Scientist: The target is ribosomal protein uL13 from Picrophilus torridus: MIYIDASNHIYGRLSSYVAKKLLNGESITIVNASKVVITGRKEFIIDKFNNLRNTGSIRKGPYYPKTADRILKRSIGDMLPKKKTHGMEALKRCMVYANVPKSLENKNFERIESAMNKKVTGFITLGEISKILGETYE

The starting nanobody, numbered sequentially, is: QVQLVESGGGLVRTGGSLRLSCAASGSTSGNYTIKWYRQAPGLQREWIATIDFLGTTVYASSVEGRFTGSRENEETVYLYLNNLEPEDTAVYYCEVTDRRSRESYWGQGTQVTVSS

The two are predicted to dock like this:
Amino acid sequence: MIYIDASNHIYGRLSSYVAKKLLNGESITIVNASKVVITGRKEFIIDKFNNLRNTGSIRKGPYYPKTADRILKRSIGDMLPKKKTHGMEALKRCMVYANVPKSLENKNFERIESAMNKKVTGFITLGEISKILGETYE
Amino acid sequence: QVQLVESGGGLVRTGGSLRLSCAASGSTSGNYTIKWYRQAPGLQREWIATIDFLGTTVYASSVEGRFTGSRENEETVYLYLNNLEPEDTAVYYCEVTDRRSRESYWGQGTQVTVSS
Repeated sequence: MIYIDASNHIYGRLSSYVAKKLLNGESITIVNASKVVITGRKEFIIDKFNNLRNTGSIRKGPYYPKTADRILKRSIGDMLPKKKTHGMEALKRCMVYANVPKSLENKNFERIESAMNKKVTGFITLGEISKILGETYE
Repeated sequence: QVQLVESGGGLVRTGGSLRLSCAASGSTSGNYTIKWYRQAPGLQREWIATIDFLGTTVYASSVEGRFTGSRENEETVYLYLNNLEPEDTAVYYCEVTDRRSRESYWGQGTQVTVSS
């Protein structure tokens, strides 16, 4: 079991790392998914996620995850070969939390150095994206 | 409907390189996650790489370190095949799965042949 604190990890690099570990048979628990970052221009990134919500041309309430944990888990799942039993079973061994749940407060969490964000500007968190995607009544 | 076209295949010698491309077009926004597969004669189709809508890549262990995927734009990705071996001889396909309906769209494939 690998425990990862996802704070300040680059979304794509972390997703790729986790997907590889899952395919190798590892089980992974990720906390602080809300603090995962996507580097780049905020408007461009927000547009990409809005386009994901608008799947197809017909708006009948298409489902797209709004919480950071589900967004990250879907990203990891999208990396995997979904039609193979191996890929579907691999994703079941991955647990993702937006924050740190009480039951895991005393775990020793790893950070994946190769996936750490080194920028001081030019990024947006999954928490911020989740807030934007959840604001449909404003 | 998504239309997929692979290109860039050919005959190369062992140790050679090729660049494959996959162009996806259709009625959607063009924010596709594109997966590469290959099928060697007499074998099942094998997943080899994924390039997501943000350009993030994941590789199967059989090709990691030798193949590199990149996203050119919303509709086009490349797969760079380096240090090719005869075992890499196959028809290479790209695939897009609709995230909601789970329908898969496939290209016709492009042949890669690696000679000794």

How does it sit?

Colleague: All structures and outcomes here are computed, not measured. The binder's CDR2 lies across target Tyr11, Ser16, Lys48 and Met79, while CDR3 reaches Leu52 and Thr55. Framework Glu64 and Glu74 form salt bridges with target Lys20 and Lys48. This design is our initial reference.

Scientist: Take L54K/R100E. Binder Leu54 touches target Tyr11, Ile38 and Lys48; binder Arg100 touches target Thr55 and Tyr63. Is predicted binding better, worse or the same?

Colleague: Far worse, with no reliable pose. Lysine may suit that partly greasy, positive patch poorly, though either change could be responsible.

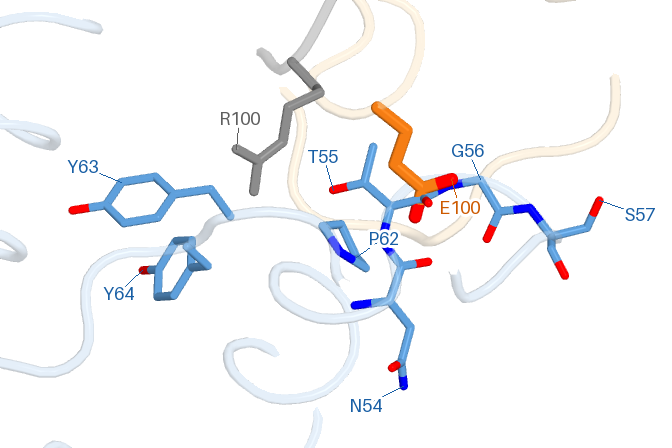
R100E overlaid on the reference pose near target Thr55 and Tyr63, with the old side chain gray, the new orange and target residues blue. Here and below, any dashes link polar atoms that lie close in one sampled model; the text goes by what most predictions agree on, which may be fewer bonds.

Scientist: D52S/L54F changes that leucine and binder Asp52, which rests against target Met79. Is the predicted effect positive, negative or null?

Colleague: Strongly negative, without a dependable pose. Phenylalanine may fit poorly, or serine may leave the loop less supported.

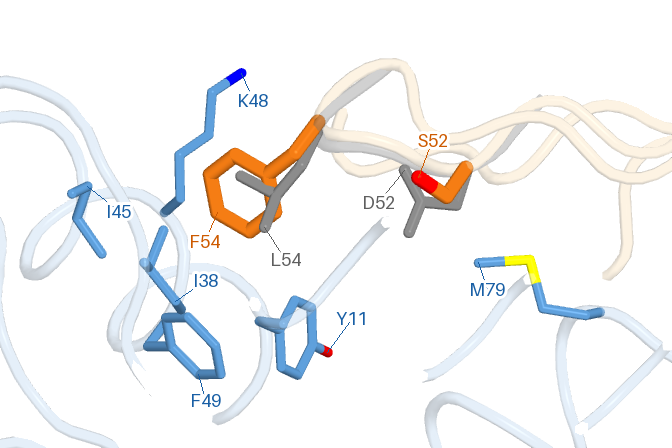
D52S/L54F overlaid near target Tyr11, Ile38 and Met79.

Scientist: K35R/R100K changes Arg100 and binder Lys35, which hydrogen-bonds to target Leu80's backbone. What is the predicted consequence?

Colleague: None. Arg35 bonds to the backbones of target Asp78 and Leu80, while Lys100 only grazes target Thr55. Both keep their charge, perhaps explaining the tolerance.

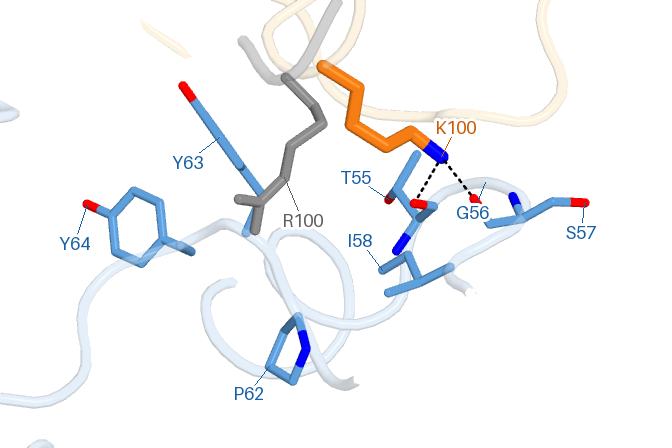
R100K near target Thr55 and Tyr63.

Scientist: S29K/R100L changes Arg100 and binder Ser29, which brushes target Asn51. What net effect is expected?

Colleague: Essentially none. Lys29 skims target Thr55, Leu100 skims target Pro62, and binder Val58 loses target Lys20. Both changed positions seem peripheral.

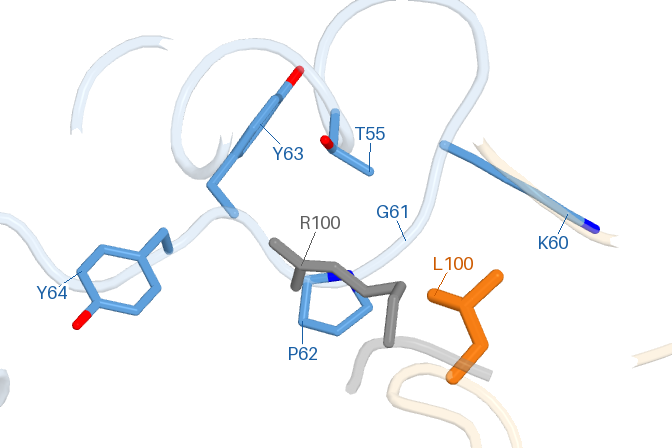
R100L near target Thr55 and Pro62.

Scientist: Evaluate D52I/T57Y. Binder Asp52 meets target Met79, and binder Thr57's backbone bonds to target Ser16.

Colleague: Predicted affinity decreases, and the pose is uncertain. Both replacements of Asp52 accompany losses, suggesting it matters, but neither comes alone.

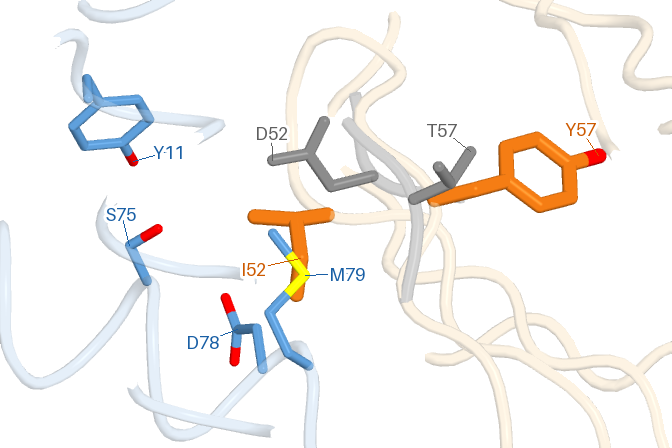
D52I/T57Y overlaid near target Asp78 and Met79.

Scientist: T50D/R100K changes Arg100 and binder Thr50, which touches target Met79 and bonds to its backbone. Better, worse or the same?

Colleague: Far worse in prediction, with no trustworthy placement. Lys100 is tolerated earlier, so suspicion falls on Asp50, which normally cannot donate a hydrogen bond and brings charge beside methionine.

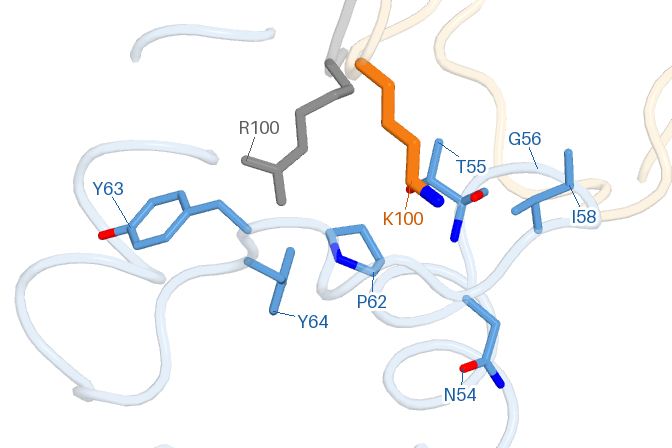
R100K overlaid near target Thr55 and Tyr63.

Scientist: T33E/R100F changes Arg100 and binder Thr33, which lightly touches target Asp78. Positive, negative or null?

Colleague: Strongly negative, the prediction says, and no pose is convincing. Glu33 might repel target Asp78, though the phenylalanine could also interfere.

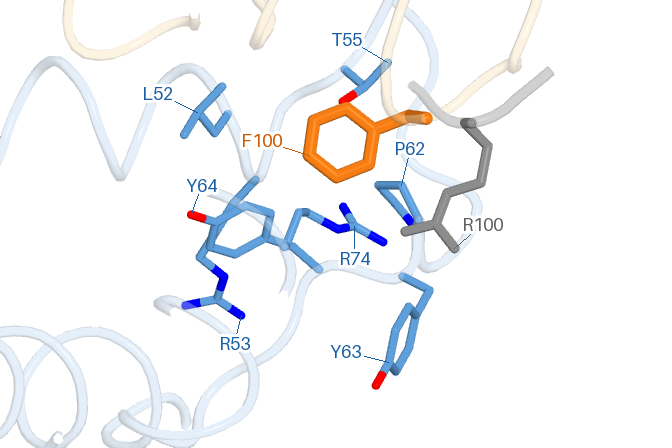
R100F overlaid near target Thr55, Tyr63 and Arg74.

Scientist: T50N/F53L changes Thr50, beside target Met79, and binder Phe53, which nestles against target Lys48, Phe49 and Leu52. The computed consequence, briefly?

Colleague: Steep decline, without a reliable pose. Asparagine may miss threonine's bonding geometry, and leucine lacks the flat aromatic face.

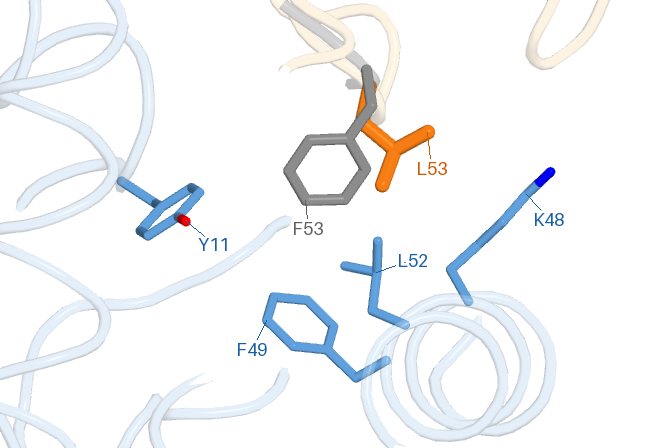
F53L near target Lys48, Phe49 and Leu52.

Scientist: What is the net effect of T50W/F53Y, at those same contacts?

Colleague: A large predicted loss, with placement unresolved. Tryptophan plausibly overcrowds threonine's space, but tyrosine may contribute.

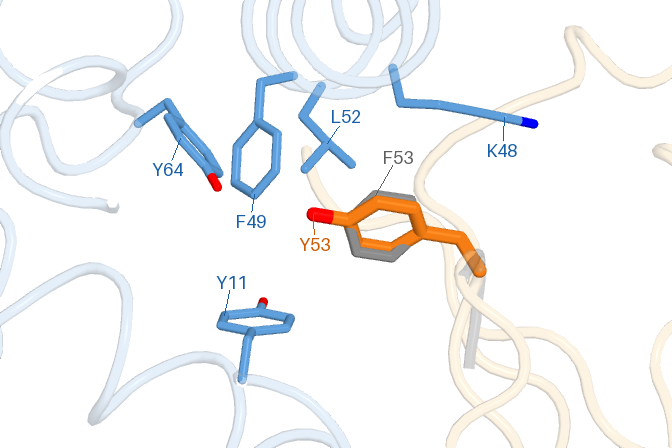
F53Y overlaid near target Tyr11, Phe49 and Leu52.

Scientist: Evaluate V58L/S104T. Binder Val58 touches target Ser16, Lys20 and Met79; binder Ser104 bonds to target Lys83.

Colleague: Predicted affinity increases, making this the reference. Leu58 lies against target Ala19, Lys20 and Met79, while Thr104 has no lasting contact. Leucine's longer reach may fill this nonpolar patch better, although the changes aren't separated.

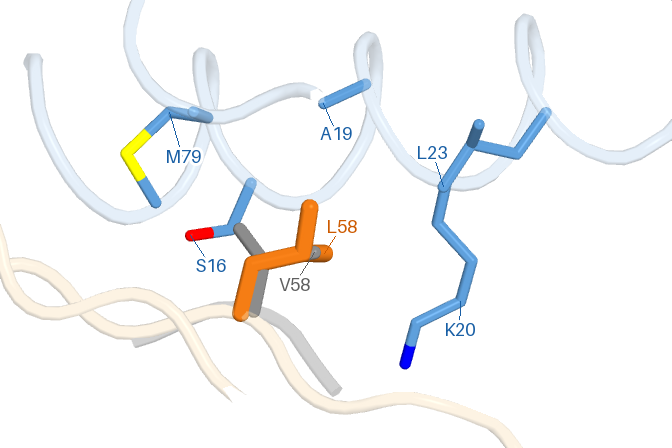
V58L near target Ala19, Lys20 and Met79.

Scientist: Now S29N/T57P. Binder Ser29 has no stable contact here, and Thr57's backbone bonds to target Ser16. How does it compare?

Colleague: Better in prediction, so both carry forward into the reference. Pro57 keeps the bond and Asn29 grazes target Thr55. Binder Phe53 gains target Tyr11 and Arg100 gains target Thr55, while binder Thr56 loses target Met79. Proline may stiffen CDR2 favorably, but credit is uncertain.

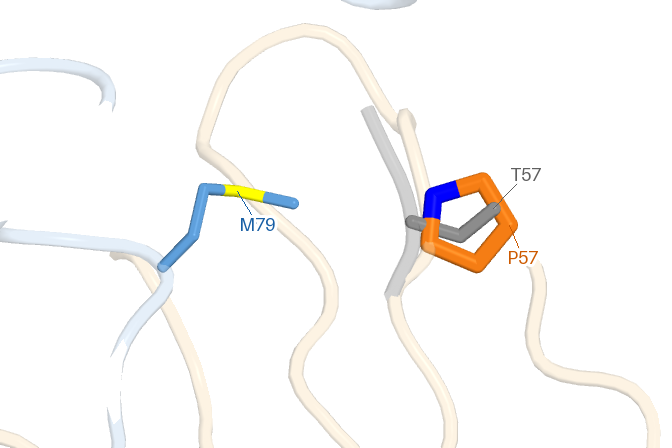
T57P near target Met79.

Scientist: T50I/F53Y changes Thr50, still bonded to target Met79, and Phe53, now against target Tyr11, Lys48, Phe49 and Leu52. Positive, negative or null?

Colleague: Strongly negative in the model, with no credible pose. Isoleucine keeps the branching but lacks the hydroxyl. Every Thr50 replacement accompanies a large loss, suggesting both small size and hydrogen bonding matter.

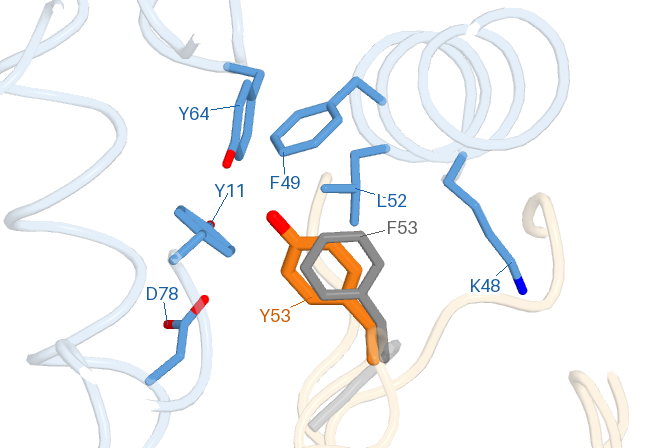
F53Y overlaid near target Tyr11, Lys48 and Phe49.

Scientist: G30L/F53Y pairs that same Phe53 change with one at binder Gly30, which has no regular contact. In a word?

Colleague: Decline, as predicted. Leu30 makes no lasting contact. Tyr53 keeps target Lys48 and Leu52 but loses Tyr11 and Phe49, and binder Asn31 loses its bond to target Lys48's backbone. The hydroxyl may displace the ring, or Leu30 may disturb CDR1.

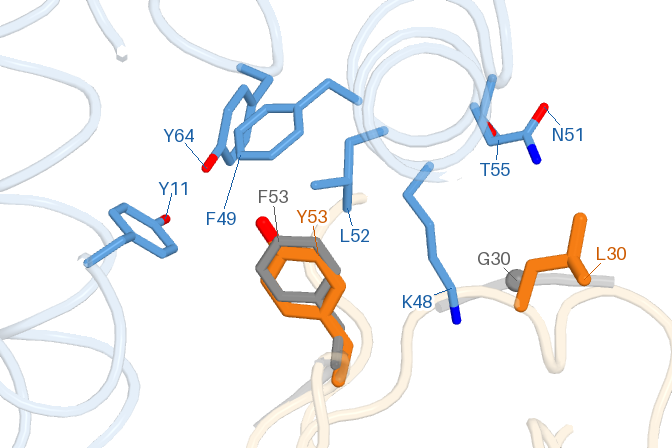
G30L/F53Y near target Tyr11, Lys48, Phe49 and Leu52.

Scientist: G30Y/R100T changes that glycine and Arg100, which rests on target Thr55. The net effect?

Colleague: Virtually none is predicted. Tyr30 finds no consistent partner, and Thr100 brushes target Thr55 and Tyr63. Position 30 apparently accepts bulk, pointing toward Tyr53 in the previous trial.

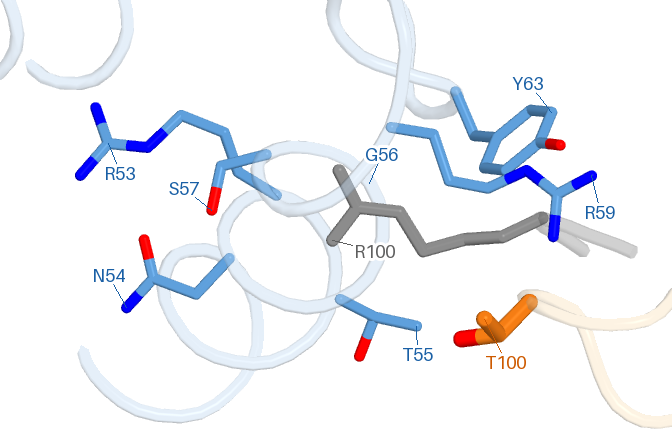
R100T near target Thr55 and Tyr63.

Scientist: Evaluate L54F/R100Y. Binder Leu54 now touches target Tyr11, and Arg100 target Thr55.

Colleague: Predicted affinity falls sharply, with no dependable pose. Phe54 accompanies a large loss again, but so does an aromatic at 100, so either could fit badly.

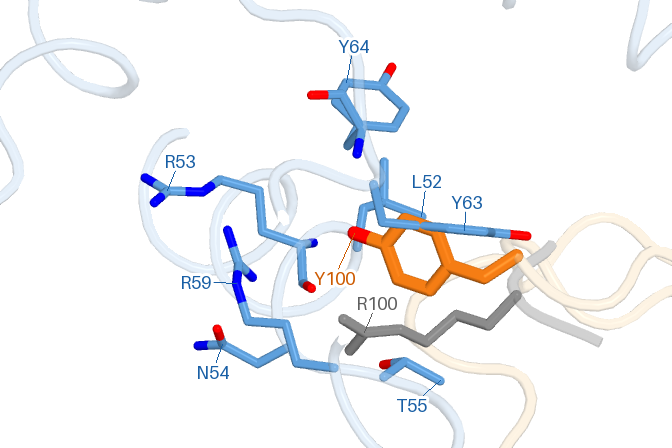
R100Y overlaid near target Thr55, Tyr63 and Tyr64.

Scientist: Consider P57D/R99H. Binder Pro57 bonds to target Ser16. Binder Arg99 touches target Leu52 and Tyr64 and pairs with Asp78, though close to positive Arg74. Better, worse or the same?

Colleague: Far worse in prediction. Asp57 keeps the backbone bond. His99 retains target Leu52 and bonds to Arg74 through backbone, but loses Tyr64 and the salt bridge. Binder Leu58 gains target Ser16, while Asn31 loses its Lys48 bond and Phe53 loses Tyr11. Losing the charge pair or proline's rigidity could explain it.

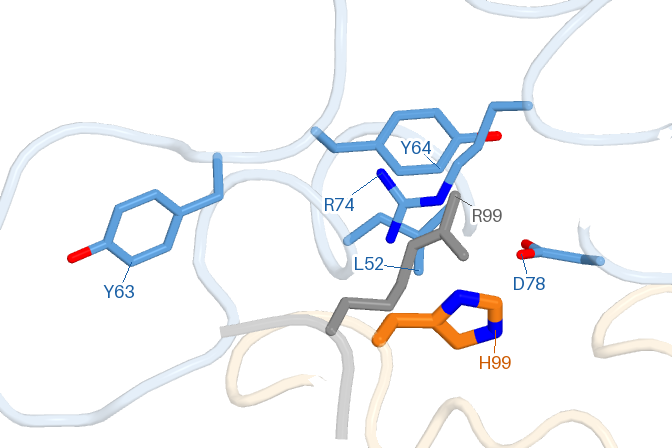
R99H near target Leu52, Arg74 and Asp78.

Scientist: F53W/S101T changes Phe53, against target Tyr11, Lys48, Phe49 and Leu52, and binder Ser101, which has no stable contact. Positive, negative or null?

Colleague: Positive in prediction, and it becomes the reference. Trp53 touches target Tyr11, Lys48 and Phe49 and hydrogen-bonds to Tyr11, giving up Leu52. Binder Asn29 gains a backbone bond to target Lys48, while Thr101 stays unengaged. The indole probably offers a broad face and a better-placed donor than tyrosine, though its effect isn't isolated.

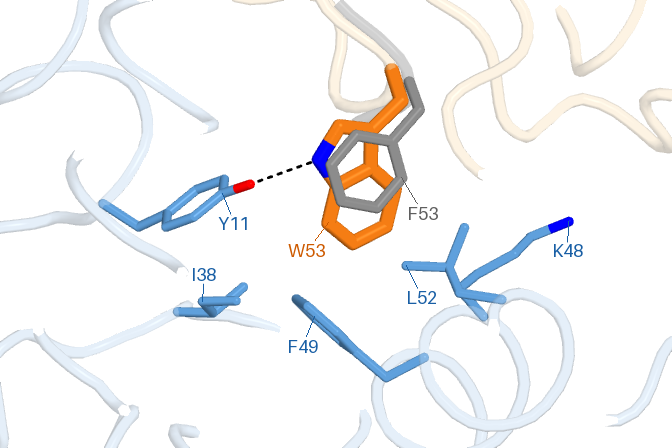
F53W near target Tyr11, Lys48 and Phe49.

Scientist: Which design is best overall?

Colleague: That one, carrying S29N/F53W/T57P/V58L/S101T/S104T, with a confidently modelled interface and far better predicted binding than the start: QVQLVESGGGLVRTGGSLRLSCAASGSTNGNYTIKWYRQAPGLQREWIATIDWLGTPLYASSVEGRFTGSRENEETVYLYLNNLEPEDTAVYYCEVTDRRTRETYWGQGTQVTVSS

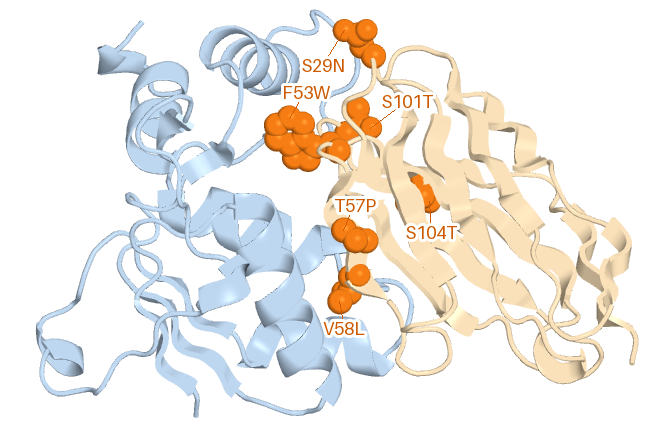
The final complex, with the target pale blue, the binder pale orange and side chains differing from the start as orange spheres.

Scientist: So what does this target want?

Colleague: The predictions favor a closely fitted CDR2. At target Met79, that means small, hydroxyl-bearing Thr50, with Asp52 and nonpolar Leu58 alongside. At target Tyr11, Lys48 and Phe49, it means Trp53, with Leu54 next door. Pro57 preserves the backbone bond to target Ser16. Around this core, the best design keeps Trp47 against target Leu23 and Pro81, Arg99 against target Leu52, a positive donor at 35, and glutamates facing target Lys20 and Lys48.

Binder positions 29, 30 and 100 allow some variety. The predictions discourage replacing Thr50, Asp52 or Leu54, and placing leucine or tyrosine at 53, glutamate at 33, aspartate at 57, histidine at 99, or glutamate or aromatics at 100. Since every trial pairs two changes, each warning remains an inference.